# A nanobody against a Leptotrichiaceae RNA-binding protein

Target, an RNA-binding protein from Leptotrichiaceae (possibly one domain of it): MSKYLKTVSFWIDELIQDKDKYEIKEETQGKNLNIYVDVQKSCMGKIIGRNGNIITAIRNQINTISKKDKMNVKIIVKDI

Starting nanobody, numbered sequentially along the chain: EVQLVESGGGLVQTGGSLRLSCTASGSDINKISAGWYRQVPGTQYELVAGIRLDGSTYYEDSVKGRFTISRDNAKNTLYLQMNSLKPEDTGMYYCAGIMLGGGPGSWGQGTQVTVSS

A model of the two together, with the target as the first chain:
Amino acid sequence: MSKYLKTVSFWIDELIQDKDKYEIKEETQGKNLNIYVDVQKSCMGKIIGRNGNIITAIRNQINTISKKDKMNVKIIVKDI
Amino acid sequence: EVQLVESGGGLVQTGGSLRLSCTASGSDINKISAGWYRQVPGTQYELVAGIRLDGSTYYEDSVKGRFTISRDNAKNTLYLQMNSLKPEDTGMYYCAGIMLGGGPGSWGQGTQVTVSS
């Protein structure tokens, strides 16, 4: 489990608070890291937020870390 | 806009203790999903400890049993109590978090922790 996955999981756990309603996994190829957050449709709004403001905040914090580490990190949210 | 300011870093000998503080302004600390991050020289940034609104915590394996995160809502402050410090804990420590009600995330400027042998 990468440091990025641990960080994203920390925030997703806070937002959803029910492990049965989401899955999170990562896929790495070189300097590219994709984090997949698969969430029940009823919980999508908790992660996205009004006008996308929550997911944007999560992405901005991850990007601050990834720029310093010279990694390209993408967070992909899909309903399941 | 929320601002986070770290303090409490310094020089300490191996086995010593430090307590880091992170004071929030512009929002209440109880509305922020917050944690402590560090960059140990030559390494990537890592989440060292986090505390959720319900009080549940996360700790990186290397600090479990030695570090304790806590929150004082009355003082609008997040704490990291660091005990049994090791030279490997030397690094820049940052307080960072996201607003659970929405809004931009925030990242402090950091406080240096140096652990001498």

All structures here are computed rather than measured, so read every effect on binding as a prediction.

## The CDRs around target F10 and E14

Problem: If I introduce A34M, R52L and I98L into the starting nanobody, our template, does predicted binding go down?

Solution: Yes, it drops sharply, and no reliable complex emerges. In the template, CDR1's A34 grazes target F10. CDR2's R52 rests on target F10 and E14 and forms a salt bridge with D13, while CDR3's I98 nestles against target W11, A57, I58 and Q61. Leucine cannot make that salt bridge, but any of the mutations could be responsible.

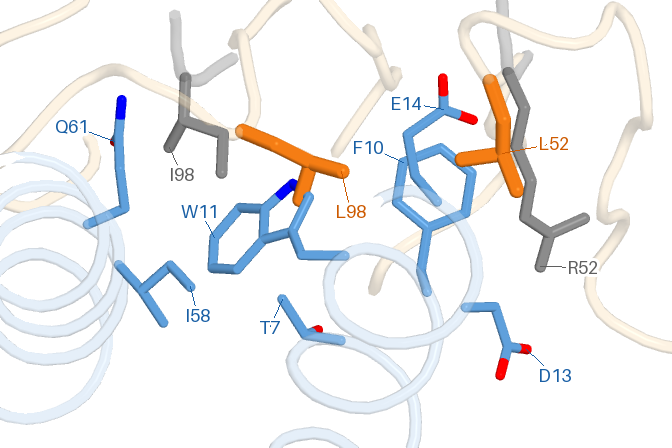
I98L and R52L, overlaid on the earlier pose near target F10, W11, D13 and Q61, with old side chains gray, new ones orange and target residues blue. Dashes in these pictures mark polar contacts in a single prediction; the text counts only contacts that most of the models share.

Problem: Relative to the template, is the S33M, L100I, G101S mutant predicted to bind more tightly or more loosely?

Solution: Neither; it is about level, so the template stays. In CDR1, methionine 33 reaches target E14 and L15, while in CDR3, isoleucine 100 gives up leucine's close contact with those same residues. Gain and loss may cancel. Position 101 remains peripheral.

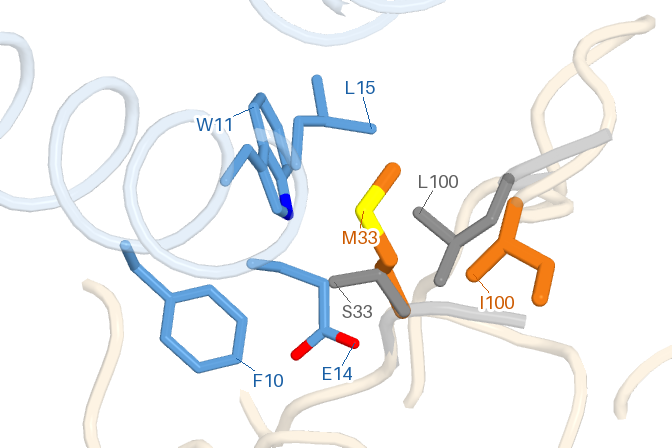
S33M and L100I beside target F10, W11, E14 and L15.

Problem: Are A34T, L53Y and G101N expected to make the binder stickier?

Solution: No, less sticky, and the model cannot place it with confidence. Binder A34 and G101 only skim the target, whereas CDR2's L53 leans on target E14 and hydrogen-bonds to it through its own backbone. Tyrosine might disturb this arrangement, though it is not tested alone.

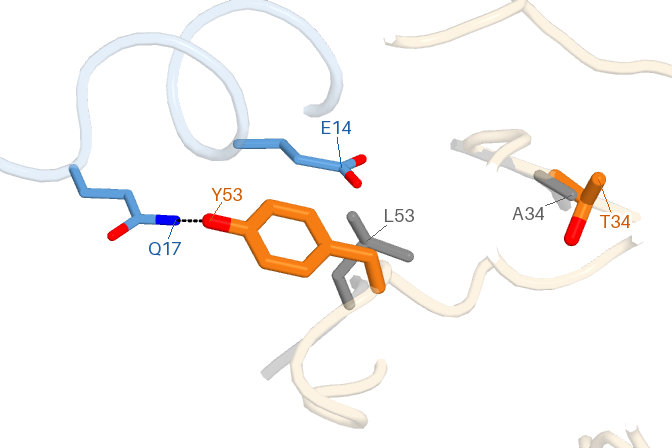
L53Y and A34T, with target E14 and Q17.

Problem: What do R52Y, Y58R and P104N do to predicted binding?

Solution: It becomes much weaker, with no dependable pose. Binder R52 and Y58 both cover target F10 in the template, while P104 just brushes target A57. Losing both the salt bridge to target D13 and an aromatic partner for F10 is a plausible cause.

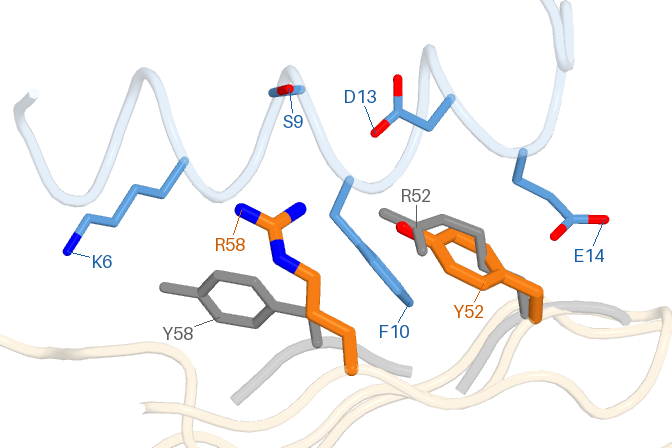
R52Y and Y58R near target K6, F10, D13 and E14.

Problem: If I introduce S33P, R52H and G105S, does predicted binding fall?

Solution: No, it rises, and this mutant becomes the template. Proline 33 settles against target W11 and E14, which serine hardly reached. Histidine 52 still covers target F10, exchanging the D13 salt bridge for close contact with D13 and a hydrogen bond to E14. Serine 105, in CDR3, touches the target only lightly.

Framework Y37 also gains hydrogen bonds to target W11 and Q61, while binder E60 loses its salt bridge to target K6 and binder S106 its backbone bond to Q61. The interface seems to reseat, and no single mutation can claim the gain.

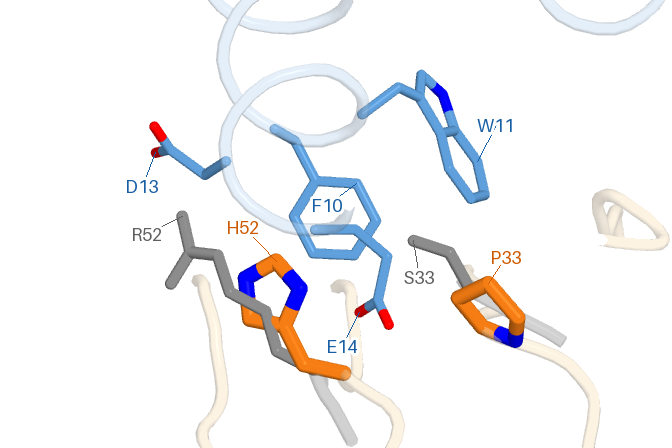
R52H and S33P with target F10, W11, D13 and E14.

## CDR3 and CDR2 against the target helices

Problem: Is the S105Y mutant a tighter or a looser binder than the template in the model?

Solution: Far looser, and its placement is uncertain. Binder S105 lies just off target A57, N60 and Q61. That gap probably has no room for an aromatic ring.

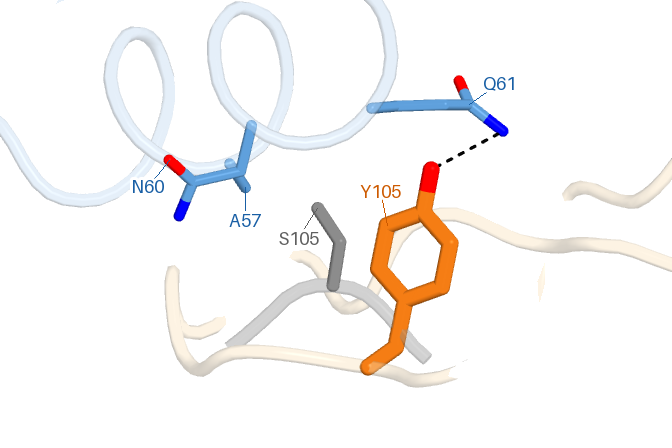
S105Y near target A57, N60 and Q61.

Problem: Are G50F, L53Y and G102S predicted to make the binder stickier?

Solution: No, much less sticky, with no convincing complex. CDR2's G50 skirts target F10, binder L53 holds target E14, and CDR3's G102 passes near target N53 and I54. Crowding from the new rings is possible, but their effects cannot be separated.

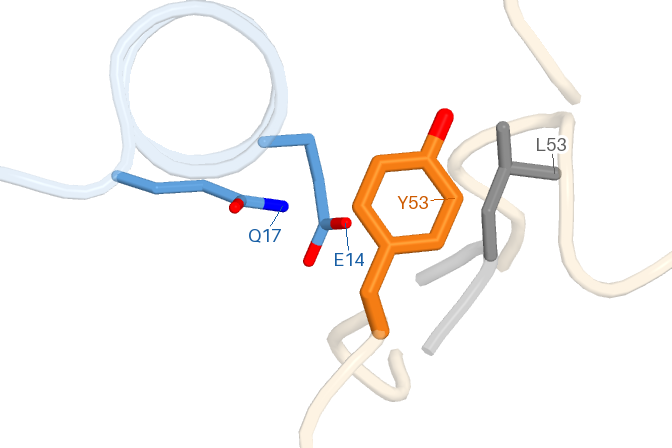
L53Y beside target E14 and Q17.

Problem: What consequence does H52F have for modeled binding?

Solution: It weakens greatly, and the pose becomes unreliable. Phenylalanine keeps a flat ring but cannot supply histidine's hydrogen bond to target E14. This suggests that a side chain next to acidic D13 and E14 needs polar atoms as well as shape.

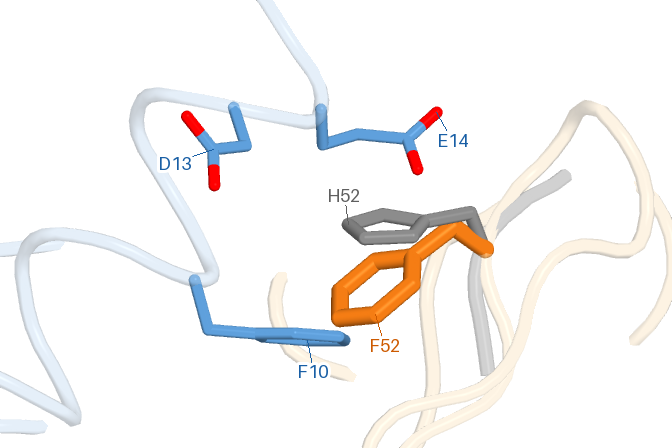
H52F, overlaid on the earlier pose beside target F10, D13 and E14.

Problem: If I introduce A34M, L100I and P104R, does computed binding go down?

Solution: No, it goes up, and all three mutations enter the template. Binder L100 has only a loose hold by now, and isoleucine sits more closely on target L15, a natural hydrophobic match. Methionine 34 still only grazes target F10 and W11, and arginine 104 just reaches target A57. The L15 contact may help, although A34M and L100I have each appeared in mutants that did not improve, so context appears to matter.

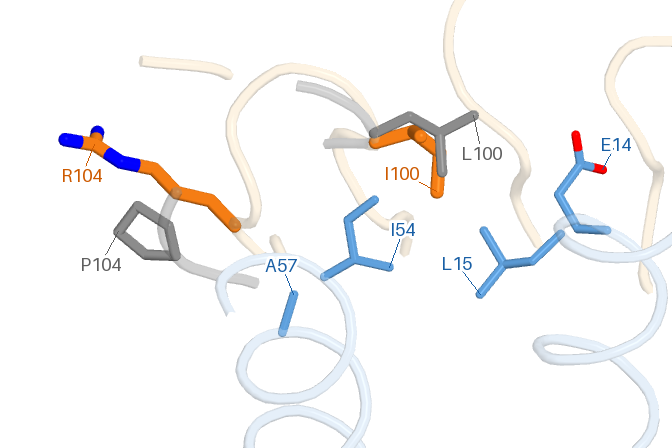
L100I and P104R with target E14, L15, I54 and A57.

Problem: Compared with the template, is G50W predicted to bind more tightly or more loosely?

Solution: Much more loosely, and no trustworthy pose is found. Binder G50 lies close to target F10, which binder L47, H52 and Y58 already surround. Tryptophan probably overfills that space.

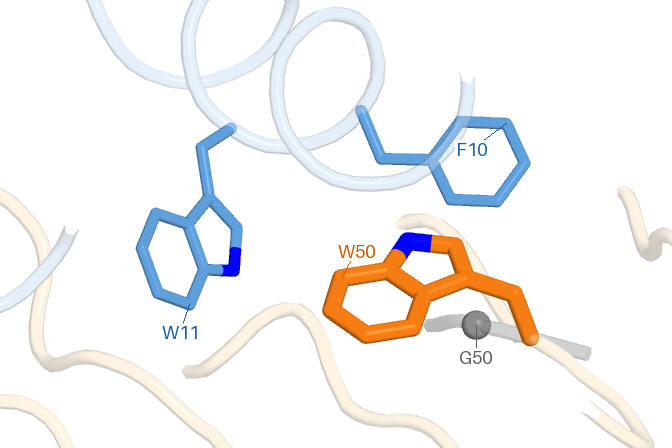
G50W near target F10 and W11.

## CDR3 around target Q61

Problem: Is S105N expected to make the binder stickier?

Solution: No, far less sticky. Asparagine keeps serine's contact with target Q61 and even adds a hydrogen bond to the backbone of target A57, but framework L47 loses contact with target T7. As with tyrosine, extra size may unsettle the fit. An added hydrogen bond does not guarantee a better interface.

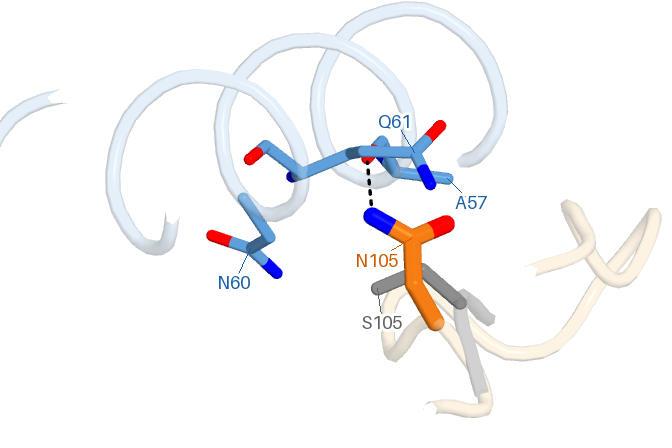
S105N with target A57, N60 and Q61.

Problem: What does S106D do to predicted binding?

Solution: It becomes much weaker. Binder S106 lightly touches target Q61, whereas aspartate finds no lasting partner, and framework Y45 loses contact with target D69. An unpaired charge may be costly here, but the contacts hardly explain so large a drop.

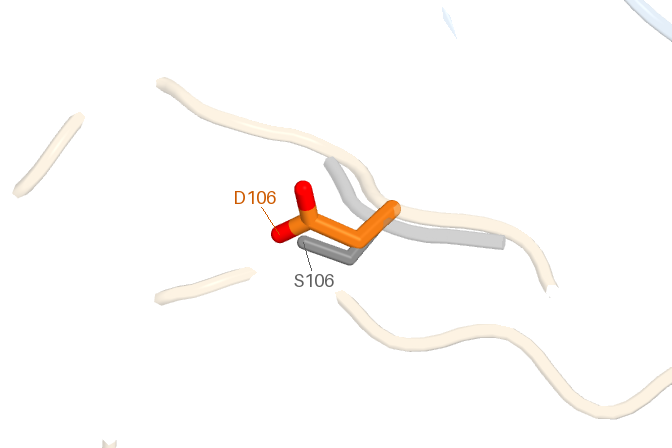
S106D, with no target residue near enough to draw.

Problem: If I introduce H52L, I98L and G101S, does modeled binding drop?

Solution: Yes, steeply, leaving no credible pose. Like phenylalanine, leucine 52 cannot hydrogen-bond to target E14, which may be enough. However, the mutant also reshapes binder I98 between target W11 and Q61, and alters G101 near target N53.

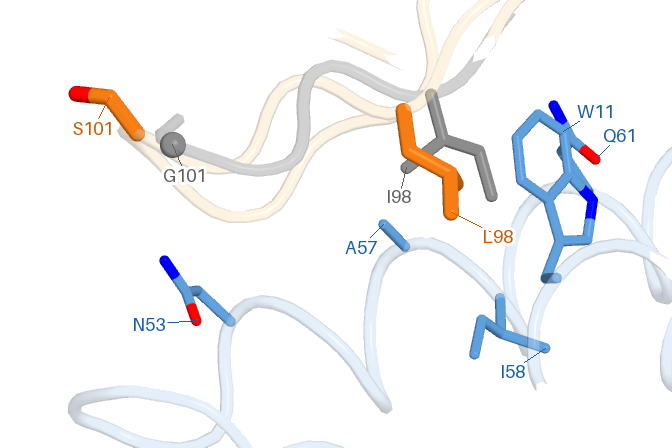
I98L and G101S with target W11, N53, A57, I58 and Q61.

Problem: Is the P33A, I98L, I100V mutant predicted to be tighter or looser than the template?

Solution: Neither; it roughly matches, and the template stands. Alanine 33 keeps target W11 and E14, and valine 100 keeps target L15. Leucine 98 retains target W11 but loses A57, I58 and Q61. Binder Y37 gains a hydrogen bond to target T7 while easing off Q61. I98L is therefore tolerable in this setting.

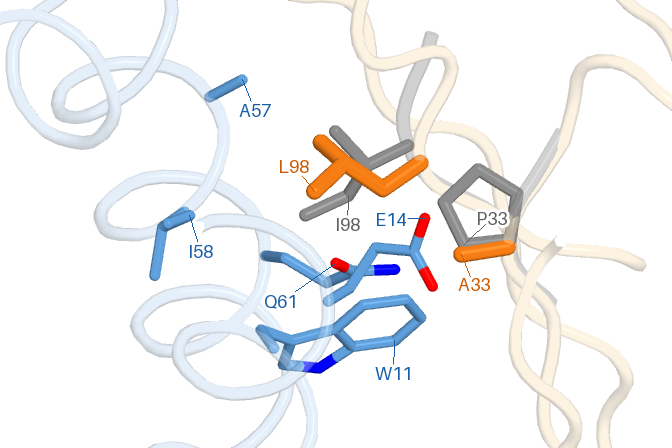
I98L and P33A with target W11, E14, A57, I58 and Q61.

Problem: Is S106G predicted to make the binder stickier?

Solution: No, less sticky. Glycine's backbone gains a hydrogen bond to target Q61, but binder Y37 loses its bond and packing there, bonding to target T7 instead. Binder Y45 also slips off target D69. Serine may help hold the neighboring framework in position.

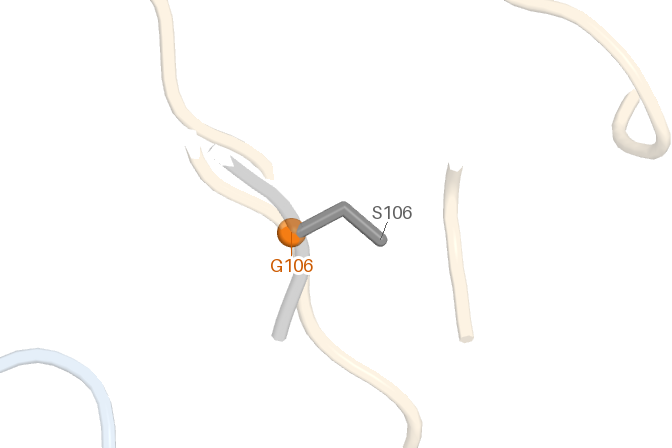
S106G, with no target residue within drawing range.

Problem: What consequence do P33I, I98L and S105G have for computed binding?

Solution: It weakens greatly, and the model cannot settle on a complex. In the template, P33 and I98 both meet target W11, and S105 rests on target Q61. Changing all these supports together may be too much, but the culprit is unknown.

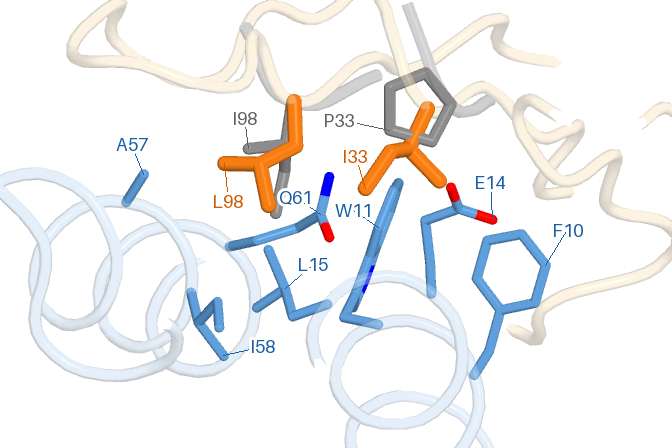
P33I and I98L near target W11, E14, I58 and Q61.

## The surroundings of target F10 and N53

Problem: If I introduce G50A, I51S and Y58E, does predicted binding go down?

Solution: Yes, a long way, with no secure pose. Binder G50 and I51 skim target F10, and binder Y58 lies against it. Glutamate is a poor substitute for an aromatic partner, though the other CDR2 mutations may contribute.

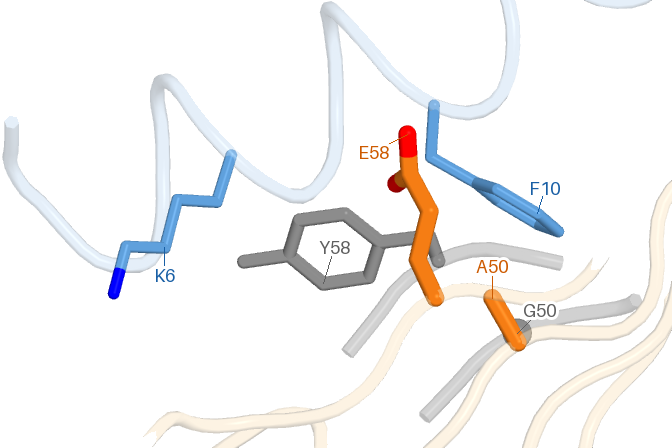
Y58E and G50A with target K6 and F10.

Problem: Relative to the template, is G101S a tighter or a looser binder in the model?

Solution: Tighter, and it becomes the template. Serine only brushes target N53, as glycine did, but binder S105 gains a hydrogen bond to target Q61. Serine is less flexible and may steady CDR3 in this template. Earlier mutants carrying G101S had other mutations that could have masked any benefit.

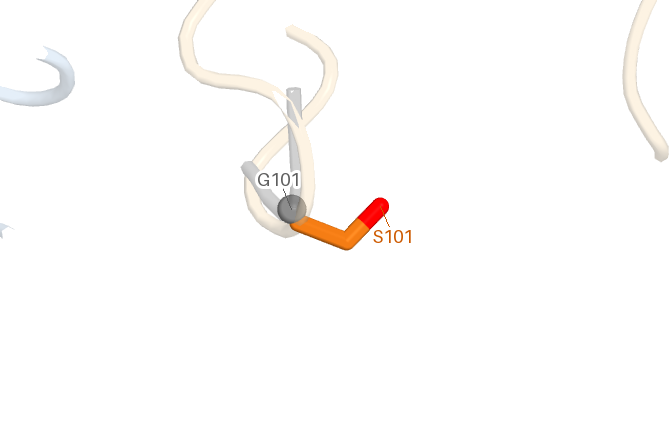
G101S, with no target residue close enough to show.

Problem: Are M34W, H52R and G103Y expected to make the binder stickier?

Solution: No, far less sticky, and no clear binding mode remains, so the template is kept. Binder M34 borders target F10 and W11, and G103 borders target N53, I54 and A57, so large rings may crowd both sites. H52R replaces the histidine bonded to target E14, but the starting design accommodates arginine, so it need not be the cause.

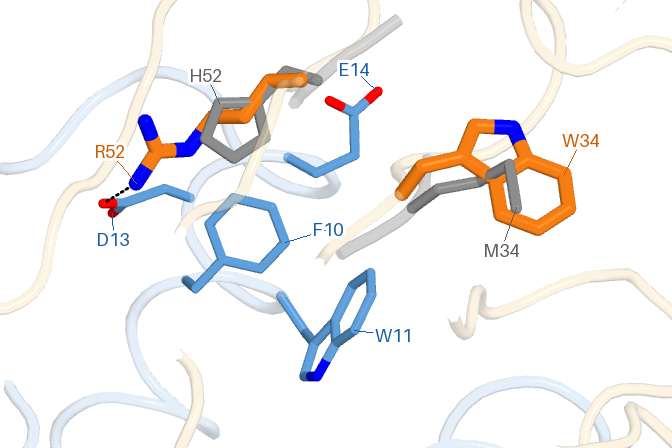
H52R and M34W with target F10, W11, D13 and E14.

## The whole interface

The best design carries S33P, A34M, R52H, L100I, G101S, P104R and G105S. It has a confidently modeled interface and is predicted to bind far better than the starting nanobody.

Final sequence: EVQLVESGGGLVQTGGSLRLSCTASGSDINKIPMGWYRQVPGTQYELVAGIHLDGSTYYEDSVKGRFTISRDNAKNTLYLQMNSLKPEDTGMYYCAGIMISGGRSSWGQGTQVTVSS

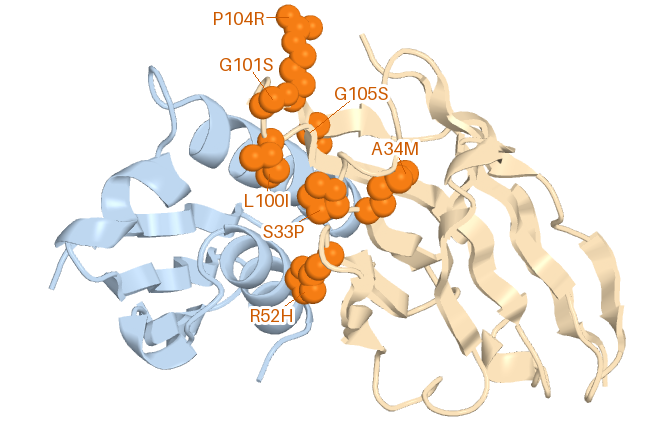
The final complex, with the target pale blue, the binder pale orange and side chains that differ from the start as orange spheres.

The predictions favor a binder that covers target F10, W11 and L15 with nonpolar surfaces while hydrogen-bonding to E14 and Q61. Binder L47 and Y58 flank F10, compact P33 and branched I98 meet W11, and I100 meets L15, although alanine 33, leucine 98 and valine 100 are tolerated together. Target E14 is served by polar H52 and the backbone of L53, and Q61 by Y37, S105 and the backbone of G97.

The framework, never mutated here, supplies much of the rest. Aromatic Y37, Y45 and W107 cover target I65, Q44 and Y45 meet target D69, and acidic E46 pairs with target K3.

The models favor serine at binder positions 101, 105 and 106, and glycine at 50. They argue against bulk at 50, anything larger than serine at 105, a purely hydrophobic side chain at 52, and aspartate or glycine at 106.